Substitutions in a minibinder against a Bacteroides nucleotidyltransferase domain protein

The target is a nucleotidyltransferase domain protein from Bacteroides, with the sequence: MFLLKKKQMNKILWQQYGLSEINGKRIIDVLSRFSEVQEAVLFGSRAKGNYNRGSDIDIAVKGTISKDVLSALLVAFDETVLPYFVDIVVYGHIKNLALKEHIDRIGVCIYSVP

The starting binder has the sequence: SIESFILDLLRAAEAFLAREHPQFAELLRILIWLDEEGRIAIRQRFKPGAAGYGEEAKEKAKRDVAAFVERELRKSPRYGHLQFVVV

Here is the predicted structure of the unmutated complex.
Amino acid sequence: MFLLKKKQMNKILWQQYGLSEINGKRIIDVLSRFSEVQEAVLFGSRAKGNYNRGSDIDIAVKGTISKDVLSALLVAFDETVLPYFVDIVVYGHIKNLALKEHIDRIGVCIYSVP
Amino acid sequence: SIESFILDLLRAAEAFLAREHPQFAELLRILIWLDEEGRIAIRQRFKPGAAGYGEEAKEKAKRDVAAFVERELRKSPRYGHLQFVVV
Repeated sequence: MFLLKKKQMNKILWQQYGLSEINGKRIIDVLSRFSEVQEAVLFGSRAKGNYNRGSDIDIAVKGTISKDVLSALLVAFDETVLPYFVDIVVYGHIKNLALKEHIDRIGVCIYSVP
Repeated sequence: SIESFILDLLRAAEAFLAREHPQFAELLRILIWLDEEGRIAIRQRFKPGAAGYGEEAKEKAKRDVAAFVERELRKSPRYGHLQFVVV
């Protein structure tokens, strides 16, 4: 049960979203530093499969995410030596219903606290 | 390590930006990485909050930051020979 749970959380095929395994690990390592982040969902062009080489990494985060935590997340991603800008929205703060429905329909869970 | 060096370049670039273009200190995002060809690459993007600033000023800030990063790269005995590219 524990091993299957861990395998399921770590079995993201990053190449499906145009990302290397090393860069995928970097994304998870940043997210895991923040206990306020309970879940992270990849959305946007990479989740839809219509990304190009330089496309952003769009992530919706779930949890108790203050303005200061969001700012620290953005800084942490910019400092991680990723060749992509990471753009983060706080799921619980989304007022645009079309965006929320997109995330709900197309989003790919890439991180969840056990 | 090369990653530690790149982080040092990024931090120096952010400090340079804050000194020379303080109006953009919190408005210009900077990425620096080692690309697949072994080159030091930089990419820069203004946050939406910069929409009220003139394009000439924004373009100059980006050029100044890239030029500064290249100068800092060239100072490194270990990495100063690496190619530098603006993406």

All structures and binding outcomes described here are computed predictions, not measurements.

It seems that leucine 31 to arginine and arginine 45 to glutamine, when placed in the starting binder, are favorable to predicted binding. On the binder's first strand, Leu31 rests against target Tyr84 and Phe85. Arg31 keeps that packing, extends it to target Pro83, forms a salt bridge with Asp78 and hydrogen bonds to the backbone of Asp78, Thr80 and Leu82. On the second strand, Gln45 still meets target Phe85 but gives up salt bridges to Asp56 and Asp87, while binder Arg29 trades target Asp78 and Val86 for Asp56. The new backbone bonds plausibly outweigh the losses, and this design becomes the incumbent.

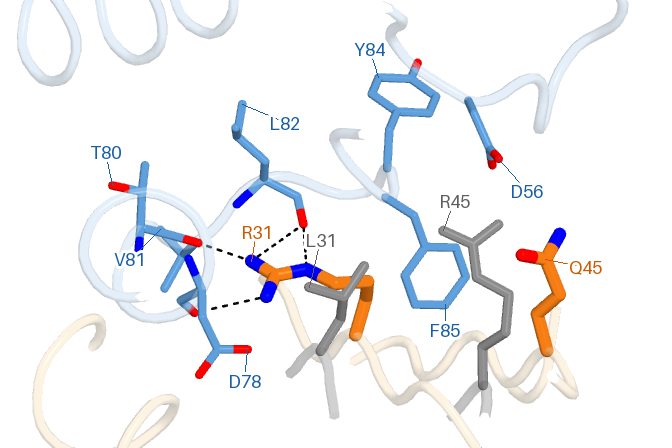
Leucine 31 to arginine and arginine 45 to glutamine, with old side chains gray, new ones orange, and target residues including Asp56, Asp78 and Phe85 blue. Dashes in these pictures mark polar contacts in a single prediction; only those that persist from model to model count as bonds in the text.

Relative to the incumbent, isoleucine 6 to glutamate, leucine 7 to valine and glutamate 14 to aspartate greatly weaken the predicted association. In the binder's first helix, Ile6 and Leu7 lie against target Val81 and Glu79, respectively. The variant cannot be placed reliably, so it is only an inference that a charge and a shorter side chain spoil this packing.

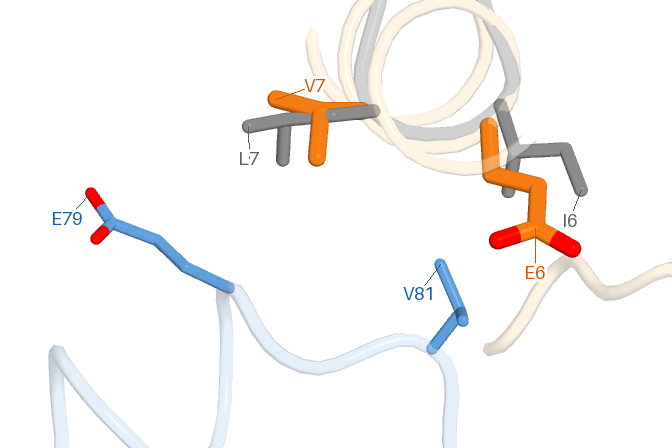
Leucine 7 to valine and isoleucine 6 to glutamate, overlaid on the incumbent's pose beside target Glu79 and Val81.

For isoleucine 6 to leucine, arginine 31 to lysine and arginine 43 to histidine, predicted affinity falls far below the incumbent's. Binder Arg43, on the second strand, had bonded to the backbone of target Pro83 and leaned on Phe85. Histidine is shorter, and lysine has fewer hydrogen bond donors than arginine. Either could matter, but the new binding arrangement is uncertain.

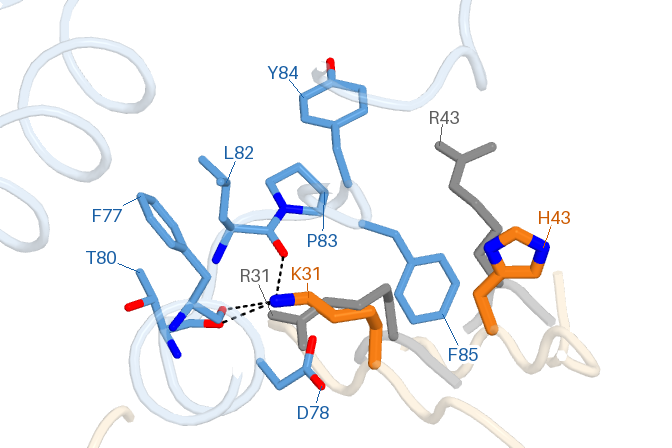
Arginine 31 to lysine and arginine 43 to histidine, near target Asp78, Pro83 and Phe85.

When arginine 11 to lysine, arginine 31 to tryptophan and glutamine 44 to isoleucine are introduced into the incumbent, modelled binding is much weakened. Binder Arg11 had paired with target Glu79, whereas binder Gln44 only grazed target Phe85. No dependable complex emerges, perhaps because a bulky, neutral tryptophan cannot reproduce the polar contacts of Arg31.

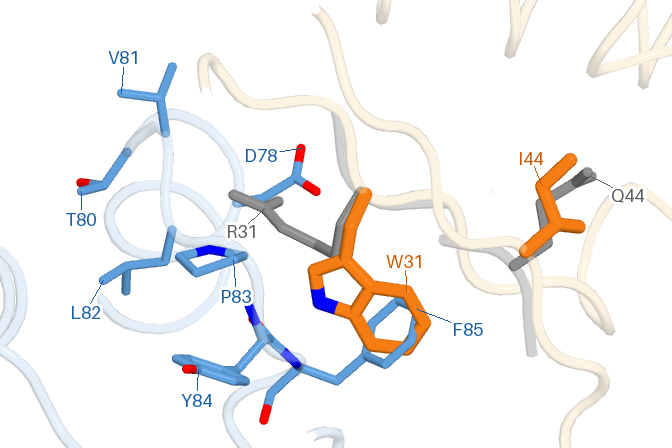
Arginine 31 to tryptophan and glutamine 44 to isoleucine, overlaid on the incumbent's pose near target Asp78, Tyr84 and Phe85.

Leucine 7 to glutamate, arginine 31 to leucine and arginine 43 to phenylalanine seem highly unfavorable to predicted binding in the incumbent. The binder's placement is unresolved. Neither nonpolar side chain can bond to the target backbone as the arginines did, and binder Glu7 may be repelled by target Glu79.

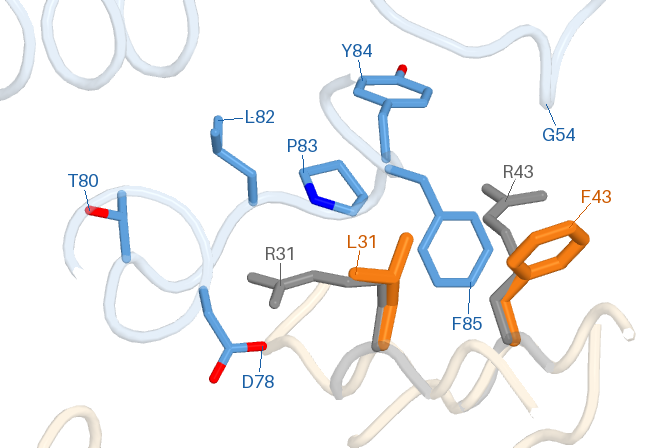
Arginine 31 to leucine and arginine 43 to phenylalanine, overlaid on the incumbent's pose near target Asp78, Pro83 and Phe85.

Compared with the incumbent, leucine 10 to isoleucine, arginine 29 to glutamate and arginine 31 to lysine sharply weaken the computed association. Binder Leu10 had only brushed target Asp78, but binder Arg29 had bridged target Asp56 and Asp87. Reversing its charge probably creates repulsion, although there is no trustworthy pose to confirm this.

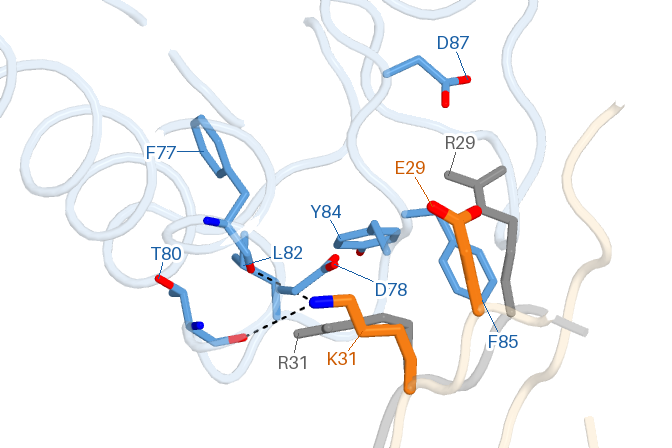
Arginine 31 to lysine and arginine 29 to glutamate, near target Asp78, Phe85 and Asp87.

With glutamate 14 to lysine, histidine 21 to tyrosine and proline 48 to lysine, predicted affinity improves greatly over the incumbent. Glu14, in the binder's first helix, had held a negative charge close to target Asp78, and Lys14 turns that repulsion into a salt bridge. Binder Leu7 also gains packing against target Thr80 and Val81, and binder Arg31 gains a hydrogen bond to that threonine. Loop positions 21 and 48 make no lasting target contact before or after, so the charge reversal is the likeliest cause, though it is not tested alone. All three substitutions pass into the new incumbent.

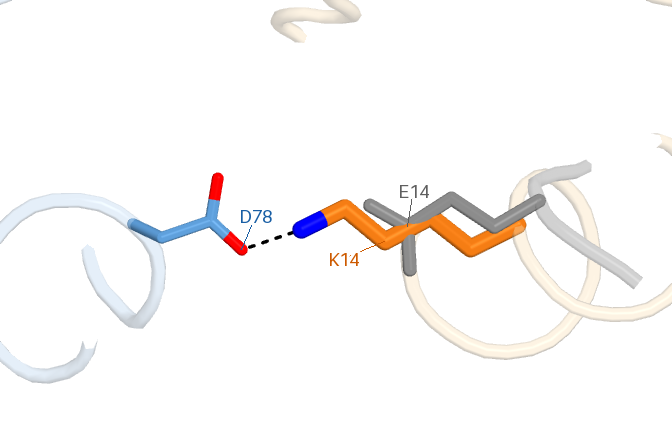
Glutamate 14 to lysine, beside target Asp78.

When arginine 11 to histidine and isoleucine 32 to aspartate enter the incumbent, predicted binding is weakened. His11 touches and hydrogen bonds to target Glu79 but loses the salt bridge, while position 32 stays at the margin of the interface. Binder Leu7 and Arg31 each lose a contact with target Thr80, and Arg31 comes off target Pro83, suggesting a looser hold on this loop.

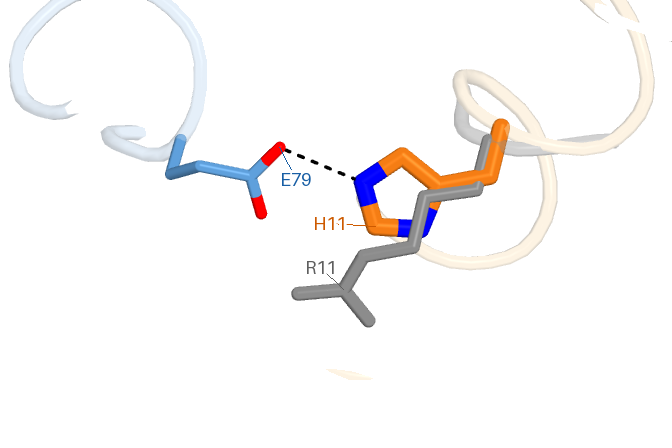
Arginine 11 to histidine, beside target Glu79.

It seems that tryptophan 33 to phenylalanine and glutamine 45 to arginine, when placed in the incumbent, are inconsequential for predicted binding. The smaller aromatic ring still covers target Pro83. Arg45 gains a salt bridge to target Asp56 as binder Arg29 loses its own, an apparently even exchange. The incumbent stays.

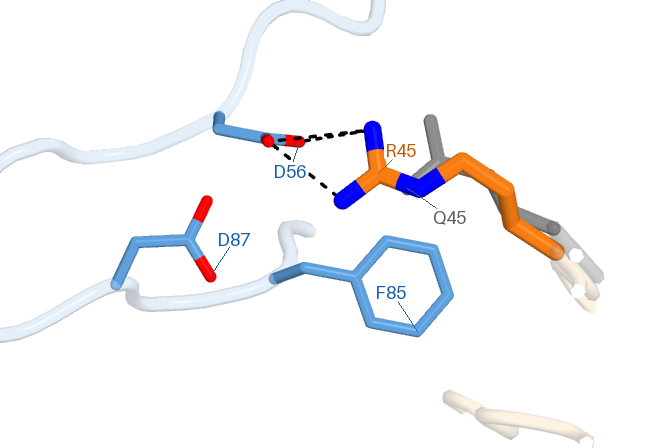
Glutamine 45 to arginine, near target Asp56, Phe85 and Asp87.

Relative to the incumbent, phenylalanine 5 to tyrosine, arginine 31 to glutamine and isoleucine 32 to valine greatly weaken the modelled association. Positions 5 and 32 have little or no target contact. Gln31 bonds to the backbone of target Leu82 and Tyr84 but releases Asp78 and Thr80. Binder Lys14 and Arg29 also lose their respective bridges to target Asp78 and Asp56, so Arg31 may help hold other contacts in place.

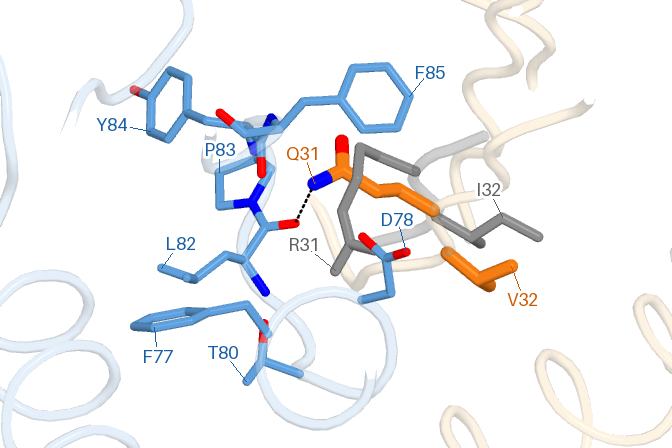
Arginine 31 to glutamine and isoleucine 32 to valine, near target Asp78, Leu82 and Tyr84.

For arginine 11 to serine, arginine 43 to tyrosine and glutamine 45 to lysine, predicted affinity is diminished versus the incumbent. Ser11 no longer reaches target Glu79, and Tyr43 keeps target Phe85 but loses the backbone bond to Pro83. Lys45 merely takes over target Asp56 from binder Arg29, which probably does little to offset those losses.

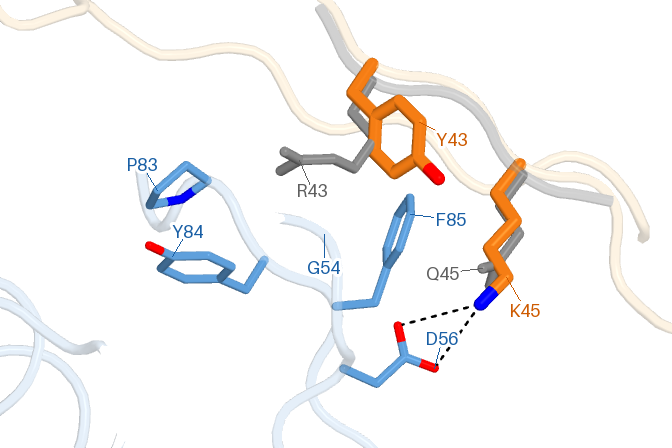
Arginine 43 to tyrosine and glutamine 45 to lysine, near target Asp56, Pro83 and Phe85.

When leucine 7 to proline, arginine 31 to glutamine and arginine 43 to valine are introduced into the incumbent, computed binding is severely weakened. The original residues all engaged the target's loop around Val81, and the variant has no reliable docking position. Proline may distort the binder's first helix, compounding the removal of both arginines.

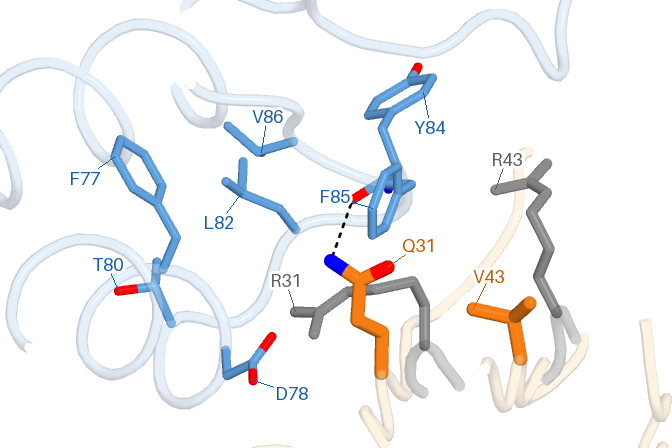
Arginine 31 to glutamine and arginine 43 to valine, near target Asp78, Leu82 and Phe85.

Glutamate 3 to isoleucine and arginine 29 to methionine, placed in the incumbent, appear very unfavorable to predicted binding. Ile3 loses the salt bridge to target Arg26 and only skims Val81. Met29 still lies against target Phe85 but forfeits the bridges to Asp56 and Asp87 and the backbone bond to Val86. Nonpolar contact seems a poor replacement for charge pairing at one or both sites.

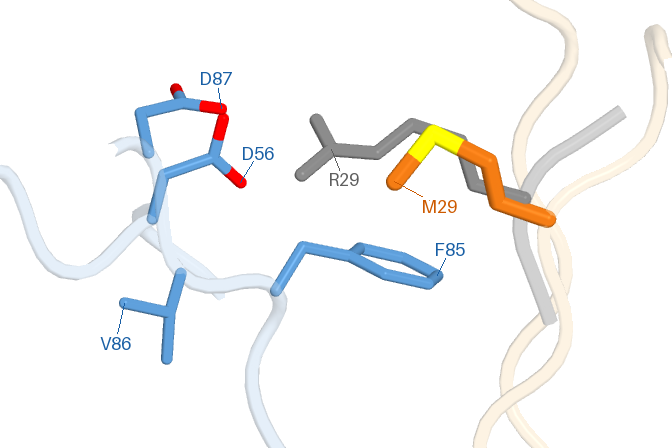
Arginine 29 to methionine, near target Asp56, Phe85, Val86 and Asp87.

Against the incumbent, leucine 7 to lysine, tyrosine 21 to histidine and arginine 31 to lysine greatly weaken the predicted association. Lys7 retains only target Val81, and position 21 remains out of steady contact. Lys31 bonds to the backbone of target Phe77, Asp78 and Thr80, yet neither it nor binder Lys14 forms a salt bridge with Asp78. Binder Arg29 shifts to that aspartate from target Asp56. Positive charge alone may therefore be insufficient at position 31.

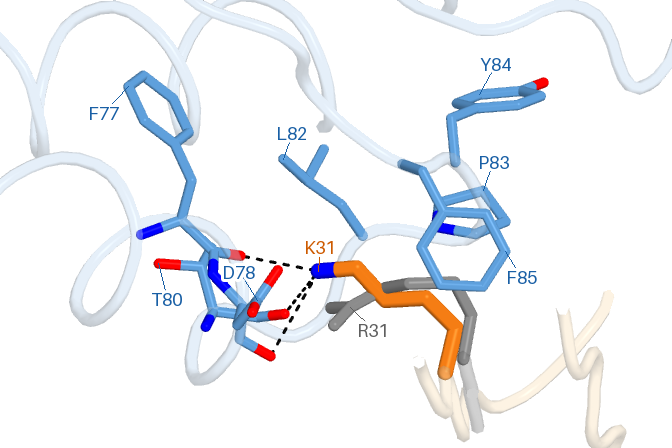
Arginine 31 to lysine, near target Phe77, Asp78, Thr80 and Leu82.

With phenylalanine 5 to tyrosine and glutamine 45 to arginine, predicted affinity stays about level with the incumbent's. Neither ring at position 5 steadily engages the target, and Arg45 again replaces binder Arg29 as the partner of target Asp56. Neither substitution is carried forward.

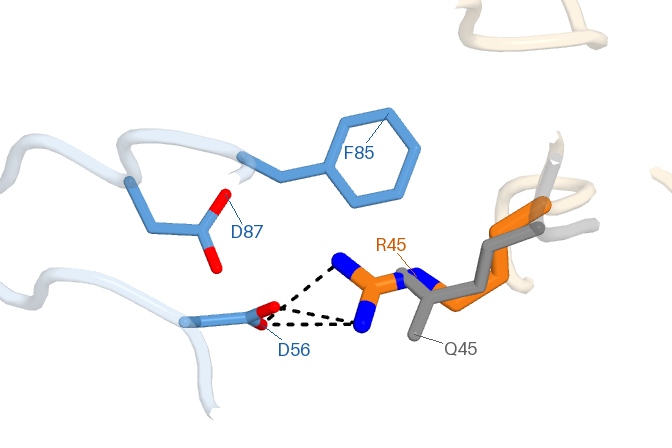
Glutamine 45 to arginine, with target Asp56, Phe85 and Asp87.

When isoleucine 30 to methionine and glutamine 45 to arginine are introduced into the incumbent, modelled binding is essentially unchanged. Either side chain at position 30 makes only glancing contact with target Asp78 and Phe85. The same exchange of partners occurs at target Asp56, and the incumbent is kept.

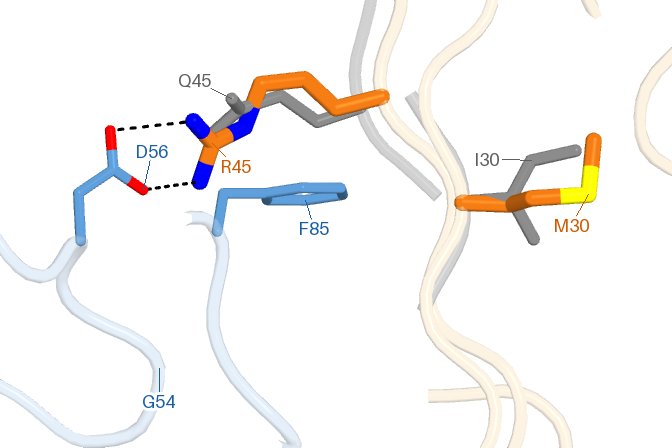
Glutamine 45 to arginine and isoleucine 30 to methionine, near target Gly54, Asp56 and Phe85.

It seems that leucine 7 to arginine and arginine 29 to lysine, when placed in the incumbent, are strongly unfavorable to predicted binding. Arg7 touches target Glu79 but leaves Thr80 and Val81, and binder Arg31 loses a hydrogen bond to that threonine. Despite its charge, Lys29 keeps only the packing against target Phe85, suggesting that arginine's longer reach and forked tip are better suited to spanning target Asp56 and Asp87.

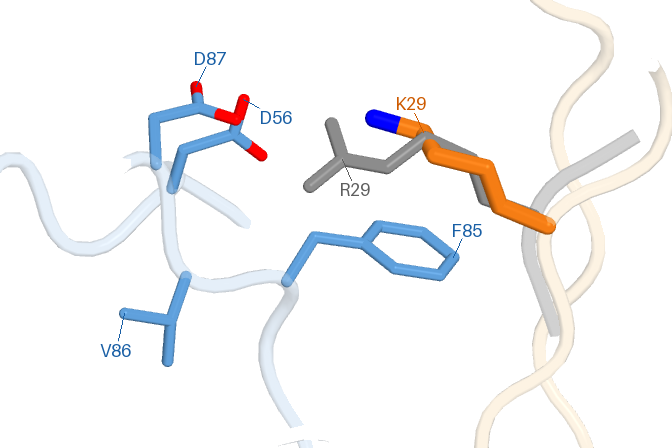
Arginine 29 to lysine, near target Asp56, Phe85, Val86 and Asp87.

Relative to the incumbent, lysine 14 to arginine, arginine 31 to leucine and glutamine 45 to lysine make the computed association far weaker. Arg14 scarcely meets target Asp78, and Leu31 rests on target Tyr84 and Phe85 without polar bonds. Lys45 takes target Asp56 from binder Arg29, and binder Leu7 slips off target Thr80. Leaving Asp78 unpaired probably contributes to the decline.

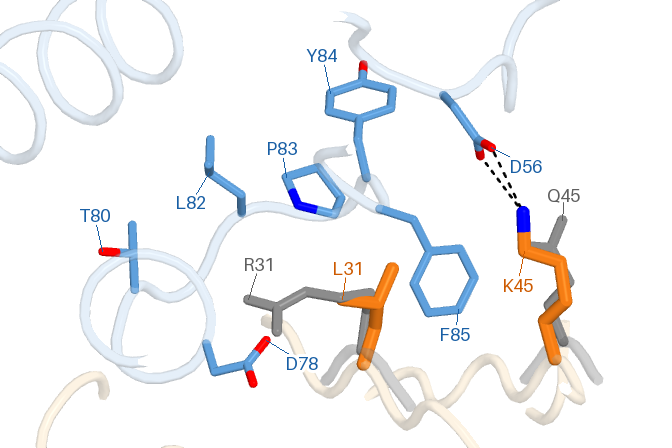
Arginine 31 to leucine and glutamine 45 to lysine, near target Asp56, Asp78, Tyr84 and Phe85.

For lysine 14 to histidine, arginine 31 to alanine and isoleucine 32 to histidine, predicted affinity is greatly diminished versus the incumbent. His14 loses target Asp78, Ala31 reaches only target Phe85, and His32 remains peripheral. Binder Arg29 moves from target Asp56 to Asp78, which apparently cannot make up for the missing bonds along the loop.

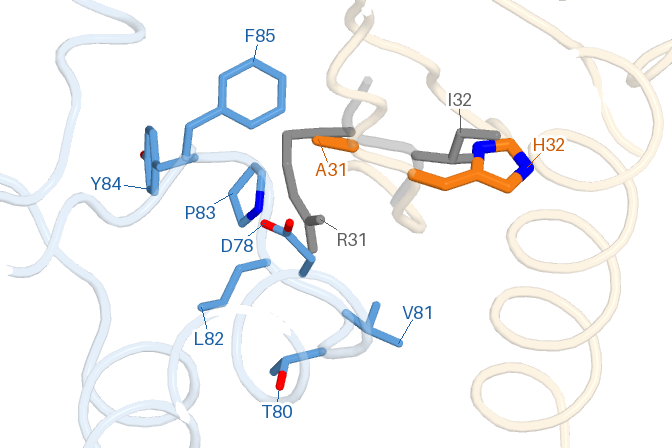
Arginine 31 to alanine and isoleucine 32 to histidine, near target Asp78, Val81, Leu82 and Phe85.

The best design overall carries glutamate 14 to lysine, histidine 21 to tyrosine, leucine 31 to arginine, arginine 45 to glutamine and proline 48 to lysine. It is predicted to bind far better than the starting binder, and its interface is modelled with confidence.

Its sequence is: SIESFILDLLRAAKAFLAREYPQFAELLRIRIWLDEEGRIAIRQQFKKGAAGYGEEAKEKAKRDVAAFVERELRKSPRYGHLQFVVV

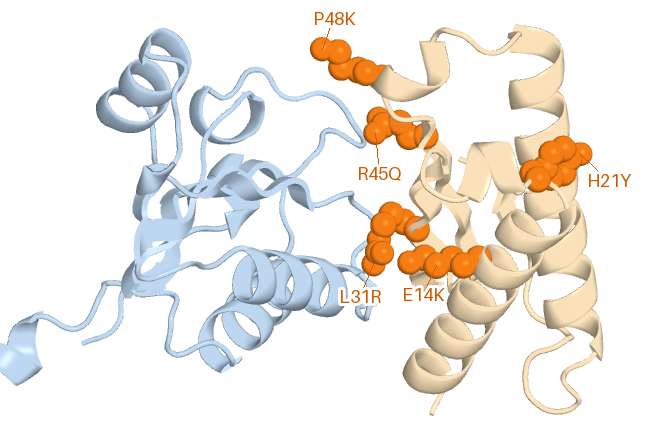
The whole final complex, with the target pale blue, the binder pale orange and side chains that differ from the start as orange spheres.

The predictions favor a binder that meets the target's acidic residues with positive charges while gripping the stretch from Asp78 to Phe85. On the binder's first strand, they favor arginine at 31, to engage target Asp78 and the loop backbone, and at 29, to bridge target Asp56 and Asp87. Every design replacing either arginine fares far worse, even with lysine, though always alongside other substitutions. On the first helix, they favor Lys14, Arg11 and Glu3 opposite target Asp78, Glu79 and Arg26, respectively, with the binder's nonpolar Ile6 and Leu7 against target Val81.

Around this core, binder Arg43 supplies a backbone bond to target Pro83, which either tryptophan or phenylalanine at binder position 33 can cover. Position 45 accepts glutamine or arginine, probably because a new bridge to target Asp56 only displaces an existing one. The predictions argue against an acidic side chain beside the target's acids, a charge or proline at binder position 7, and trading the interface arginines for side chains that offer packing alone.